Nanobody variants against the bS18 alanine acetyltransferase

The target was [ribosomal protein bS18]-alanine N-acetyltransferase from Gammaproteobacteria.

Target sequence: MLTDPDFLPLRPMTEADLAAIMAIEARAFPFPWTARIFADCLKHHYSCWIYEENGVLTGYAAMMFVMDEMHLLNICIDPERQGKGLGSRLLSTLERIARAANATMCFLEVRQSNFSAIRLYLNTGFNEIGVRKGYYPALVGREDAIVMAKTLL

Starting nanobody, numbered sequentially along the chain: EVQLVESGGGLVQPGGSLRLSCAASGFTVGDVFMAWYRQAPGKGRELVAGISMYDILYYADSVKGRFTISRDNAKNTLYLQMNSLRPEDTAVYYCAALVNEGDESGPLWHWGQGTLVTVSS

Here is the predicted structure of the unmutated complex.
């Protein structure tokens, strides 16, 4: 039982969660993942997690491991339920899961226009290590990704 | 369309060398995690060597010091230089890449058809 205020109690994501996830995902991102992307993550046994408050799905994440690298693919707290450091607590819990899986580094890509996510990642110890030009779809053309990394201790 | 085509396998005596090549199309080899896996008869597929998009190199303990993974971005090709080959290196070698196929899917492993390496006197 996790009672540490720096972490969140998480349960494994299942296909039964996808409808509730998509309701949040569609509100949270200008270019949301599709239900198929989440289903593919489950089918391929990626590390996918749910955070609930009082039985209500409040946050979720998907990450995958290759060698000693954790790649954070998606992380979300319901925009209508944000506050009290939930984003940083979710991320800290994912890092604990990654350490238990023997990961020594975390990597992510983030839209260069997503200032709040970049601030969260910087504040939790990620560093910018590069840019991937045209990585993300956009309304017109494509948008660059900031590549960020963190060493796990 | 993601394609991976391996070449360079063959029959070689113990102690010999081979260089495997994997020609990639549909993505840039420098932008993704790429790896060589192998599968010996009656065994599961195992990692041999990997190179991350951050240029971090990975080797299985059994090949460390003997095999070198590399890539050539100009030719969009991944390589495996195999030196000091042993009979236990006999396997089908697969090129693998962790690639997003467009905006509709997360990253998934893509595999070539494999190239056979036989180390035998």
């Amino acid at each position: 039982m996790l009672t540490d205020p720096d972490f969140l109690p998480l349960r494994p994501m299942t296909e039964a969660d996808l409808a509730a996830i998509m309701a949040i995902e569609a509100r949270a991102f200008p270019f949301p993942w599709t239900a198929r992307i989440f289903a593919d993550c489950l089918k391929h046994h990626y590390s996918c997690w749910i955070y609930e408050e009082n039985g209500v799905l409040t946050g979720y994440a998907a990450m995958m491991f290759v060698m000693d690298e954790m790649h954070l693919l998606n992380i979300c707290i319901d925009p209508e339920r944000q506050g009290k450091g939930l984003g940083s607590r979710l991320l800290s819990t994912l890092e604990r899961i990654a350490r238990a899986a023997n990961a020594t580094m975390c990597f992510l890509e983030v839209r260069q226009s997503n200032f709040s996510a970049i601030r969260l990642y910087l504040n939790t110890g990620f560093n910018e290590i590069g840019v991937r030009k045209g990585y993300y779809p956009a309304l017109v053309g494509r948008e660059d990704a900031i590549v960020m990394a963190k060493t796990l201790l | 369309e993601v394609q991976l085509v391996e070449s360079g396998g063959g029959l070689v005596q113990p102690g010999g060398s081979l260089r495997l090549s994997c020609a990639a199309s549909g993505f840039t080899v420098g932008d993704v995690f790429m790896a060589w896996y192998r599968q010996a008869p009656g065994k599961g597929r195992e990692l041999v060597a990997g190179i991350s998009m951050y240029d971090i190199l990975y080797y299985a303990d059994s090949v460390k010091g003997r095999f070198t993974i590399s890539r050539d971005n100009a030719k969009n090709t991944l390589y495996l230089q195999m030196n000091s080959l042993r009979p236990e290196d006999t396997a089908v070698y697969y090129c693998a890449a962790l690639v997003n196929e467009g905006d509709e899917s997360g990253p998934l492993w893509h595999w070539g058809q494999g190239t056979l390496v036989t180390v035998s006197s």

Every structure and binding outcome here came from prediction, and none was measured.

The first design changed G to P at position 106, in the binder's CDR3, where glycine had only grazed target I37. Predicted affinity rose sharply, and this design became the reference. Proline packed against I37, D40 and C41 on a target helix and against nearby Y46. Its ring probably filled empty space while stiffening the loop.

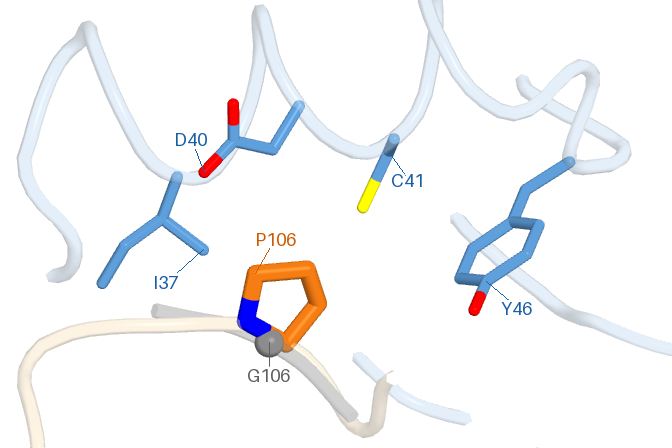
G to P at position 106, with the old residue gray, the new one orange, and target I37, D40, C41 and Y46 blue. Only one of the repeated predictions is pictured each time, with dashes for its possible hydrogen bonds; only those that persist from model to model count as bonds in the text.

In CDR2, I to Y at position 56 replaced a residue in light contact with target E69 and F107. The predicted loss was large. Tyrosine merely brushed those residues and target M105, so the contacts did not explain the result.

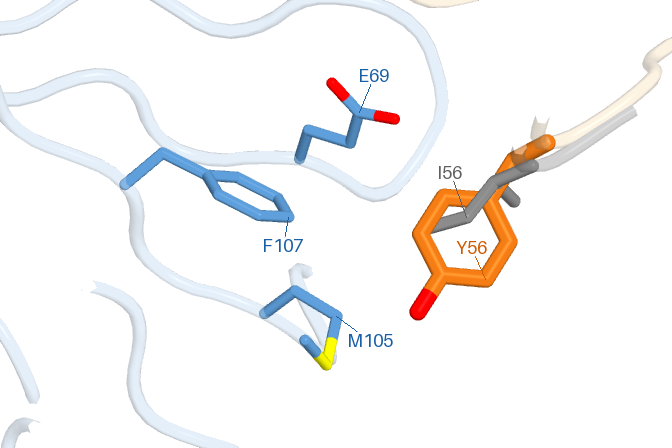
I to Y at position 56, beside target E69, M105 and F107.

The next design combined V to I at position 32, Y to T at 58 and S to N at 105. Binder V32 had no consistent partner and S105 grazed target I37, while Y58 lay against target M67, D68 and E69 and hydrogen-bonded to the acidic pair. Predicted affinity fell steeply, and the binder could not be placed reliably. Threonine was probably too short to replace tyrosine, though the changes were not tested separately.

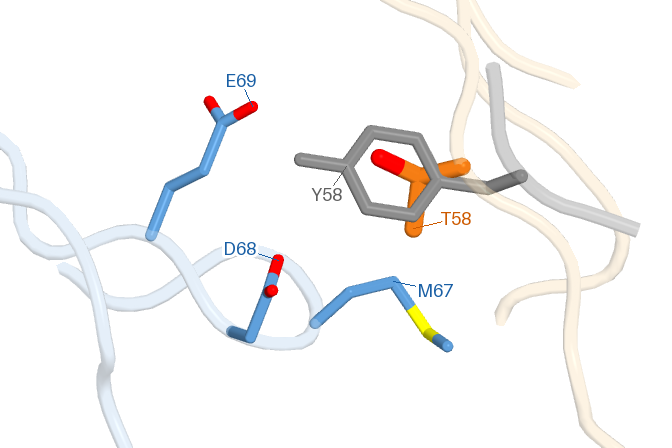
Y to T at position 58, with target M67, D68 and E69.

E to D at position 104 shortened a CDR3 side chain that had skimmed target R36 and I37. This brought a predicted gain, and the new reference carried both D104 and P106. Aspartate hydrogen-bonded to target T34, suggesting that the shorter chain positioned the same charge more usefully.

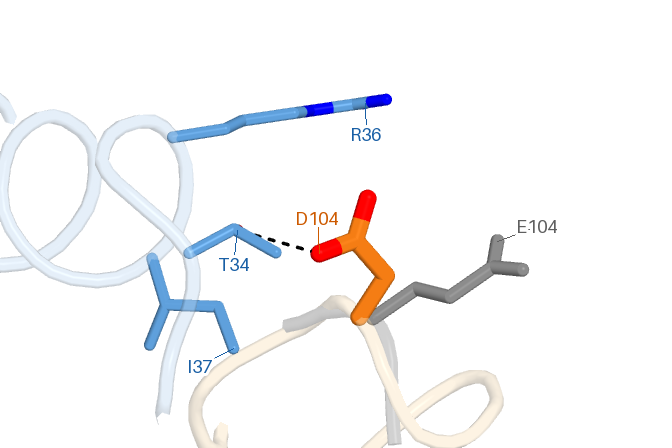
E to D at position 104, near target T34, R36 and I37.

P to Y at position 106 replaced the ring resting on target I37, D40 and C41. A large predicted loss followed. Tyrosine packed against target W33, I37 and D40 and hydrogen-bonded to D40, but left C41. Binder D104 traded its bond to target T34 for contact with I37, so the bulkier ring may have displaced the loop.

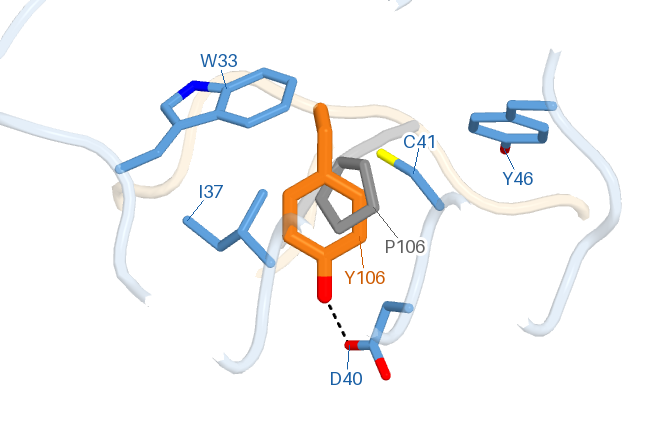
P to Y at position 106, among target W33, I37, D40, C41 and Y46.

Y to R at position 54, L to K at 98 and D to N at 104 came together. The old tyrosine had covered target F107, I129 and V147, the leucine had met M64, and the aspartate had bonded to T34. Predicted affinity fell far below the reference. No dependable complex emerged, plausibly because charges now faced hydrophobic surfaces, although no single change could be blamed.

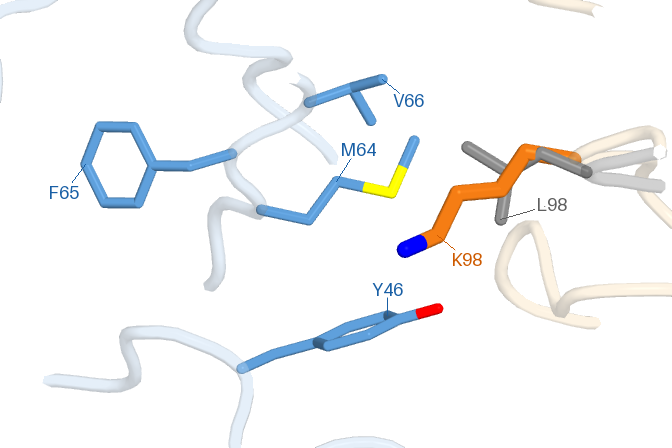
L to K at position 98, with target Y46, M64, F65 and V66.

D to M at position 104 exchanged the hydrogen-bond partner of target T34 for a nonpolar chain. Predicted affinity fell. Methionine reached target W33, Y136 and P137, while binder P106 lost contact with target D40. The new packing apparently did not repay the missing polar bond.

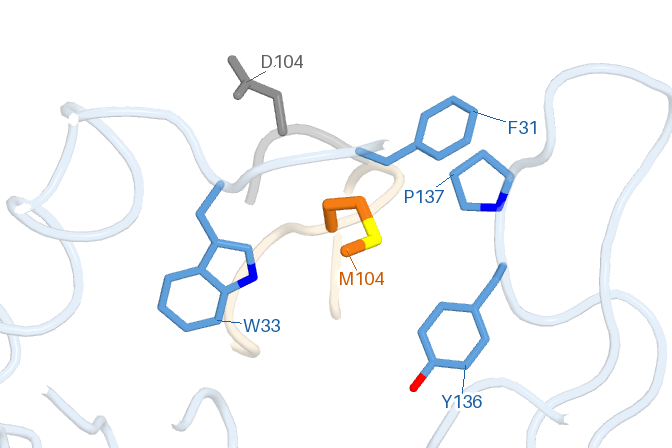
D to M at position 104, with the old binder laid onto the new pose near target F31, W33, Y136 and P137.

Another design joined M to K at position 53, Y to P at 54 and L to H at 108. The methionine had brushed target H71, E109 and R132, the tyrosine had covered F107, I129 and V147, and the leucine had leaned on H44. The result was a large predicted loss, with no trustworthy pose. Removing the aromatic ring was one possible cause among several.

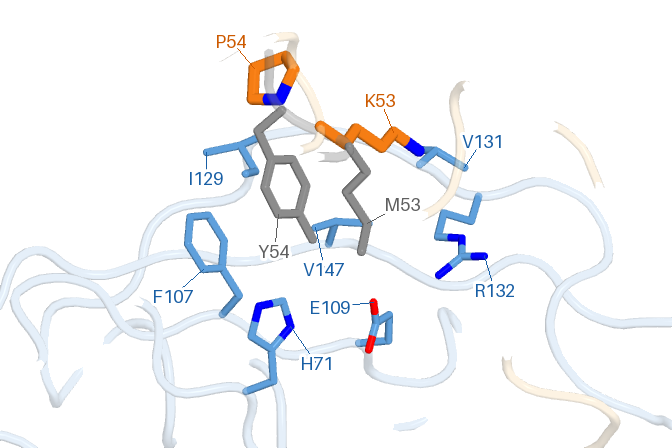
Y to P at position 54 and M to K at 53, with the variant laid onto the earlier pose near target H71, F107, E109, I129, R132 and V147.

P to K at position 106 put a long, charged chain where proline had met target I37, D40 and C41. Predicted affinity fell a long way. Lysine lay against target W33 and L73 instead. Binder S52 gained a hydrogen bond to target E69, but binder D104 and W109 lost target T34 and V66, respectively. A flexible, charged chain seemed poorly suited to the snug site on the helix.

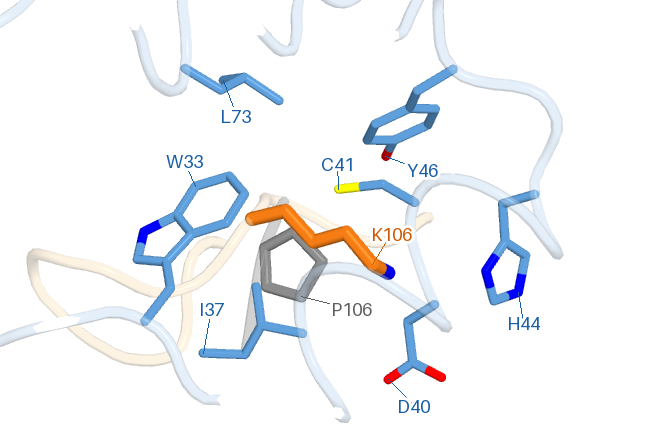
P to K at position 106, with target W33, I37, D40, C41 and L73.

S to D at position 52 altered a CDR2 residue just touching target E69. Predicted affinity fell sharply, and the binder's placement became uncertain. Repulsion between neighboring carboxylates was the likely reason.

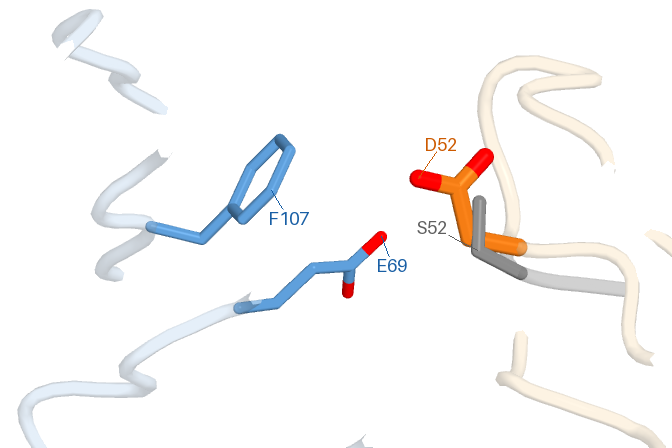
S to D at position 52, beside target E69 and F107.

D to F at position 103 replaced a CDR3 residue that rested on target P137 and formed a salt bridge with R142. The predicted loss was large. Phenylalanine found target F31, W33, Y136 and P137, but the salt bridge vanished, and binder D104 and P107 lost their respective contacts with target T34 and M64. The aspartate had probably helped anchor the loop.

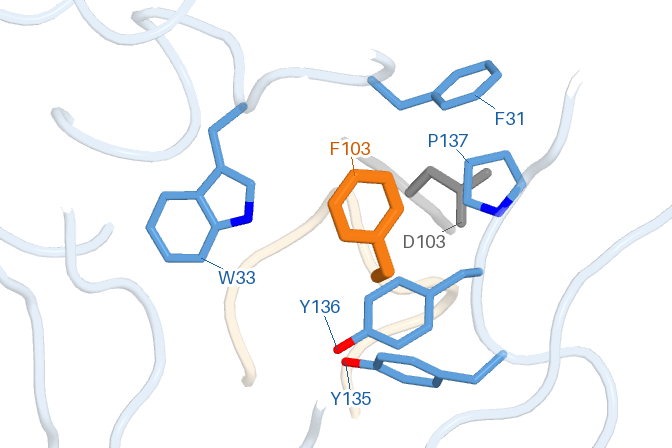
D to F at position 103, with the old binder laid onto the new pose near target F31, W33, Y136 and P137.

P to L at position 106 swapped the ring against target I37, D40 and C41 for a branched hydrophobic chain. This gave a predicted loss. Leucine kept those partners and added target W33 and Y46, so contacts alone did not account for it. Proline's restraint on the backbone may have mattered more than extra packing.

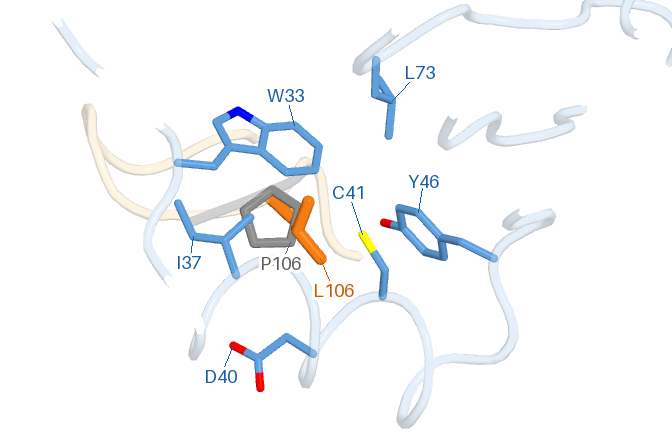
P to L at position 106, among target W33, I37, D40, C41 and Y46.

L to E at position 98 changed a CDR3 residue that sat against M64 on a target strand. Predicted affinity fell steeply, and no reliable complex was obtained. Burying a carboxylate against that nonpolar surface was probably costly.

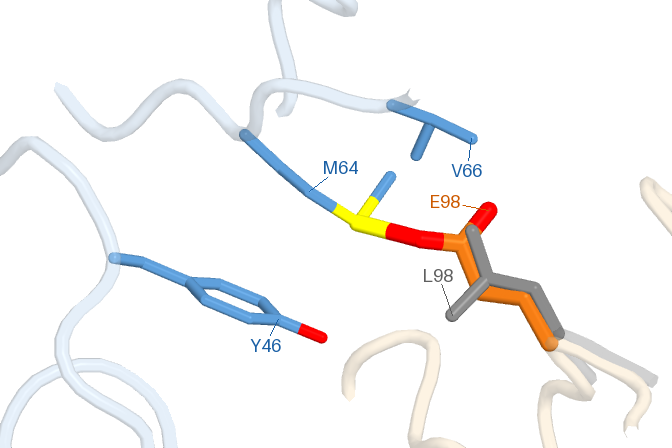
L to E at position 98, near target Y46, M64 and V66.

F to H at position 33, M to A at 53 and N to K at 100 altered each CDR at once. The phenylalanine had rested on target V66 and M67, the methionine had skimmed H71, E109 and R132, and the asparagine had grazed Y135. Predicted affinity rose, and all three changes entered the reference. Histidine kept target V66 and hydrogen-bonded to E69, alanine only brushed R132, and lysine lay against Y135. Binder Y58 gained packing with target D68, while framework L47 lost target M67. The new hydrogen bond and lysine contact may both have helped, but neither was isolated.

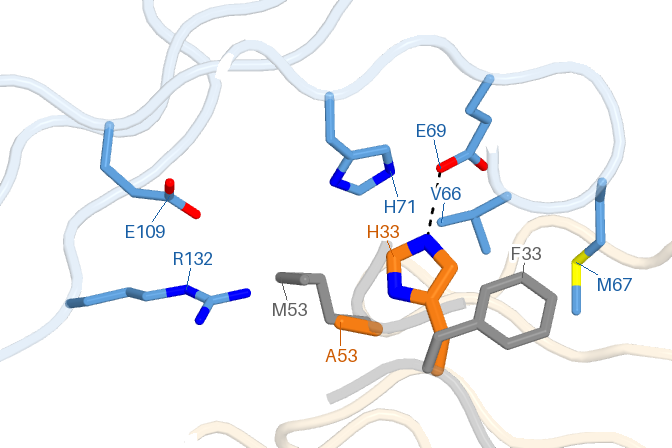
F to H at position 33 and M to A at 53, with target V66, M67, E69, H71, E109 and R132.

S to K at position 105 lengthened a CDR3 residue in faint contact with target I37. A predicted loss resulted. Lysine ended up near target R36, where the two positive charges presumably repelled each other.

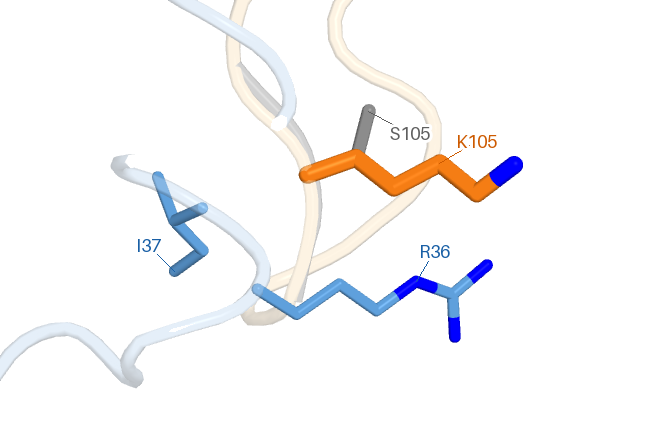
S to K at position 105, beside target R36 and I37.

P to N at position 106 placed a small amide where the ring had met target I37, D40 and C41. Predicted affinity fell greatly. Asparagine hydrogen-bonded to the backbone of target I37 and touched Y46, while binder K100 and P107 lost target Y135 and L73, respectively. The polar bond apparently could not replace proline's fit and stiffness.

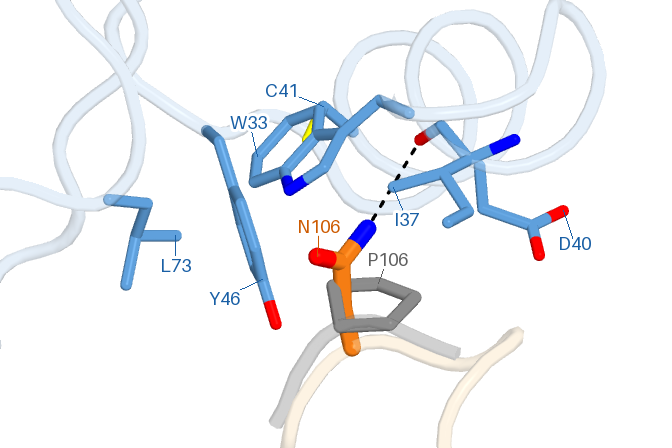
P to N at position 106, with target I37, D40, C41, Y46 and L73.

Within CDR3, L to Y at position 98 was combined with D to I at 103 and L to D at 108. Binder L98 had contacted target M64 and V66, the aspartate had met P137 and paired with R142, and the other leucine had leaned on H44. The predicted loss was large, and the binding geometry was unresolved. Crowding, the missing salt bridge or lost nonpolar packing could each have contributed.

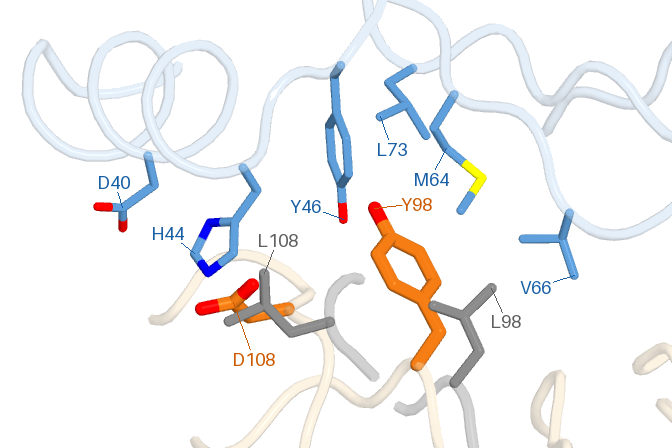
L to Y at position 98 and L to D at 108, near target D40, H44, Y46, M64, V66 and L73.

P to Y at position 107 replaced a CDR3 proline that nestled against target M64 and L73 and hydrogen-bonded through its backbone to Y46. Predicted affinity fell sharply. Tyrosine kept the backbone bond and target M64 and added a bond to Y135, but left L73. Contacts came and went elsewhere, with binder Y58 losing its bond to target D68, and binder K100 and P106 losing target Y135 and I37. Accommodating the larger ring probably disturbed the wider interface.

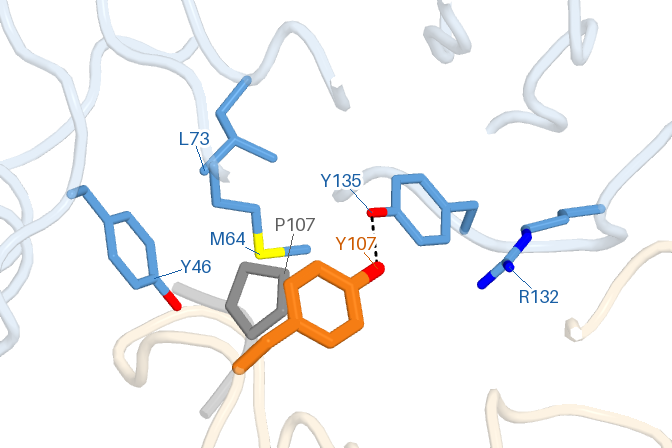
P to Y at position 107, among target Y46, M64, L73, R132 and Y135.

The best design carried H33, A53, K100, D104 and P106, with a large predicted gain over the start and a confidently modelled interface.

Final nanobody: EVQLVESGGGLVQPGGSLRLSCAASGFTVGDVHMAWYRQAPGKGRELVAGISAYDILYYADSVKGRFTISRDNAKNTLYLQMNSLRPEDTAVYYCAALVKEGDDSPPLWHWGQGTLVTVSS

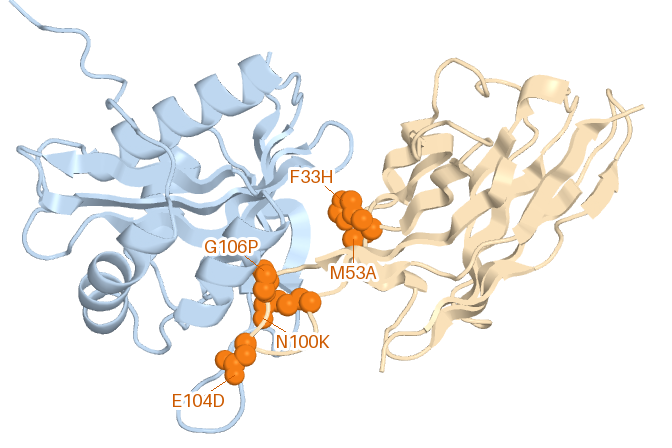
The whole final complex, with the target pale blue, the binder pale orange and side chains that differ from the start as orange spheres.

Overall, the predictions favored compact, rigid prolines at binder positions 106 and 107, the first against the target helix and the second against target M64 and L73. They preferred aspartate at 103, paired with target R142, and at 104, although its bond to target T34 was not among the final design's main contacts. Nonpolar packing came from binder L98 and W109 around target M64 and V66, binder L108 on target H44, and binder Y54 over target F107, I129 and V147. Binder Y58 and H33 supplied hydrogen bonds to the target's acidic D68 and E69 patch, and binder K100 rested on target Y135. The predictions argued against acids at binder positions 52 and 98, a positive charge at 105, nonpolar replacements for the two aspartates, and bulky aromatic rings at 56, 106 and 107.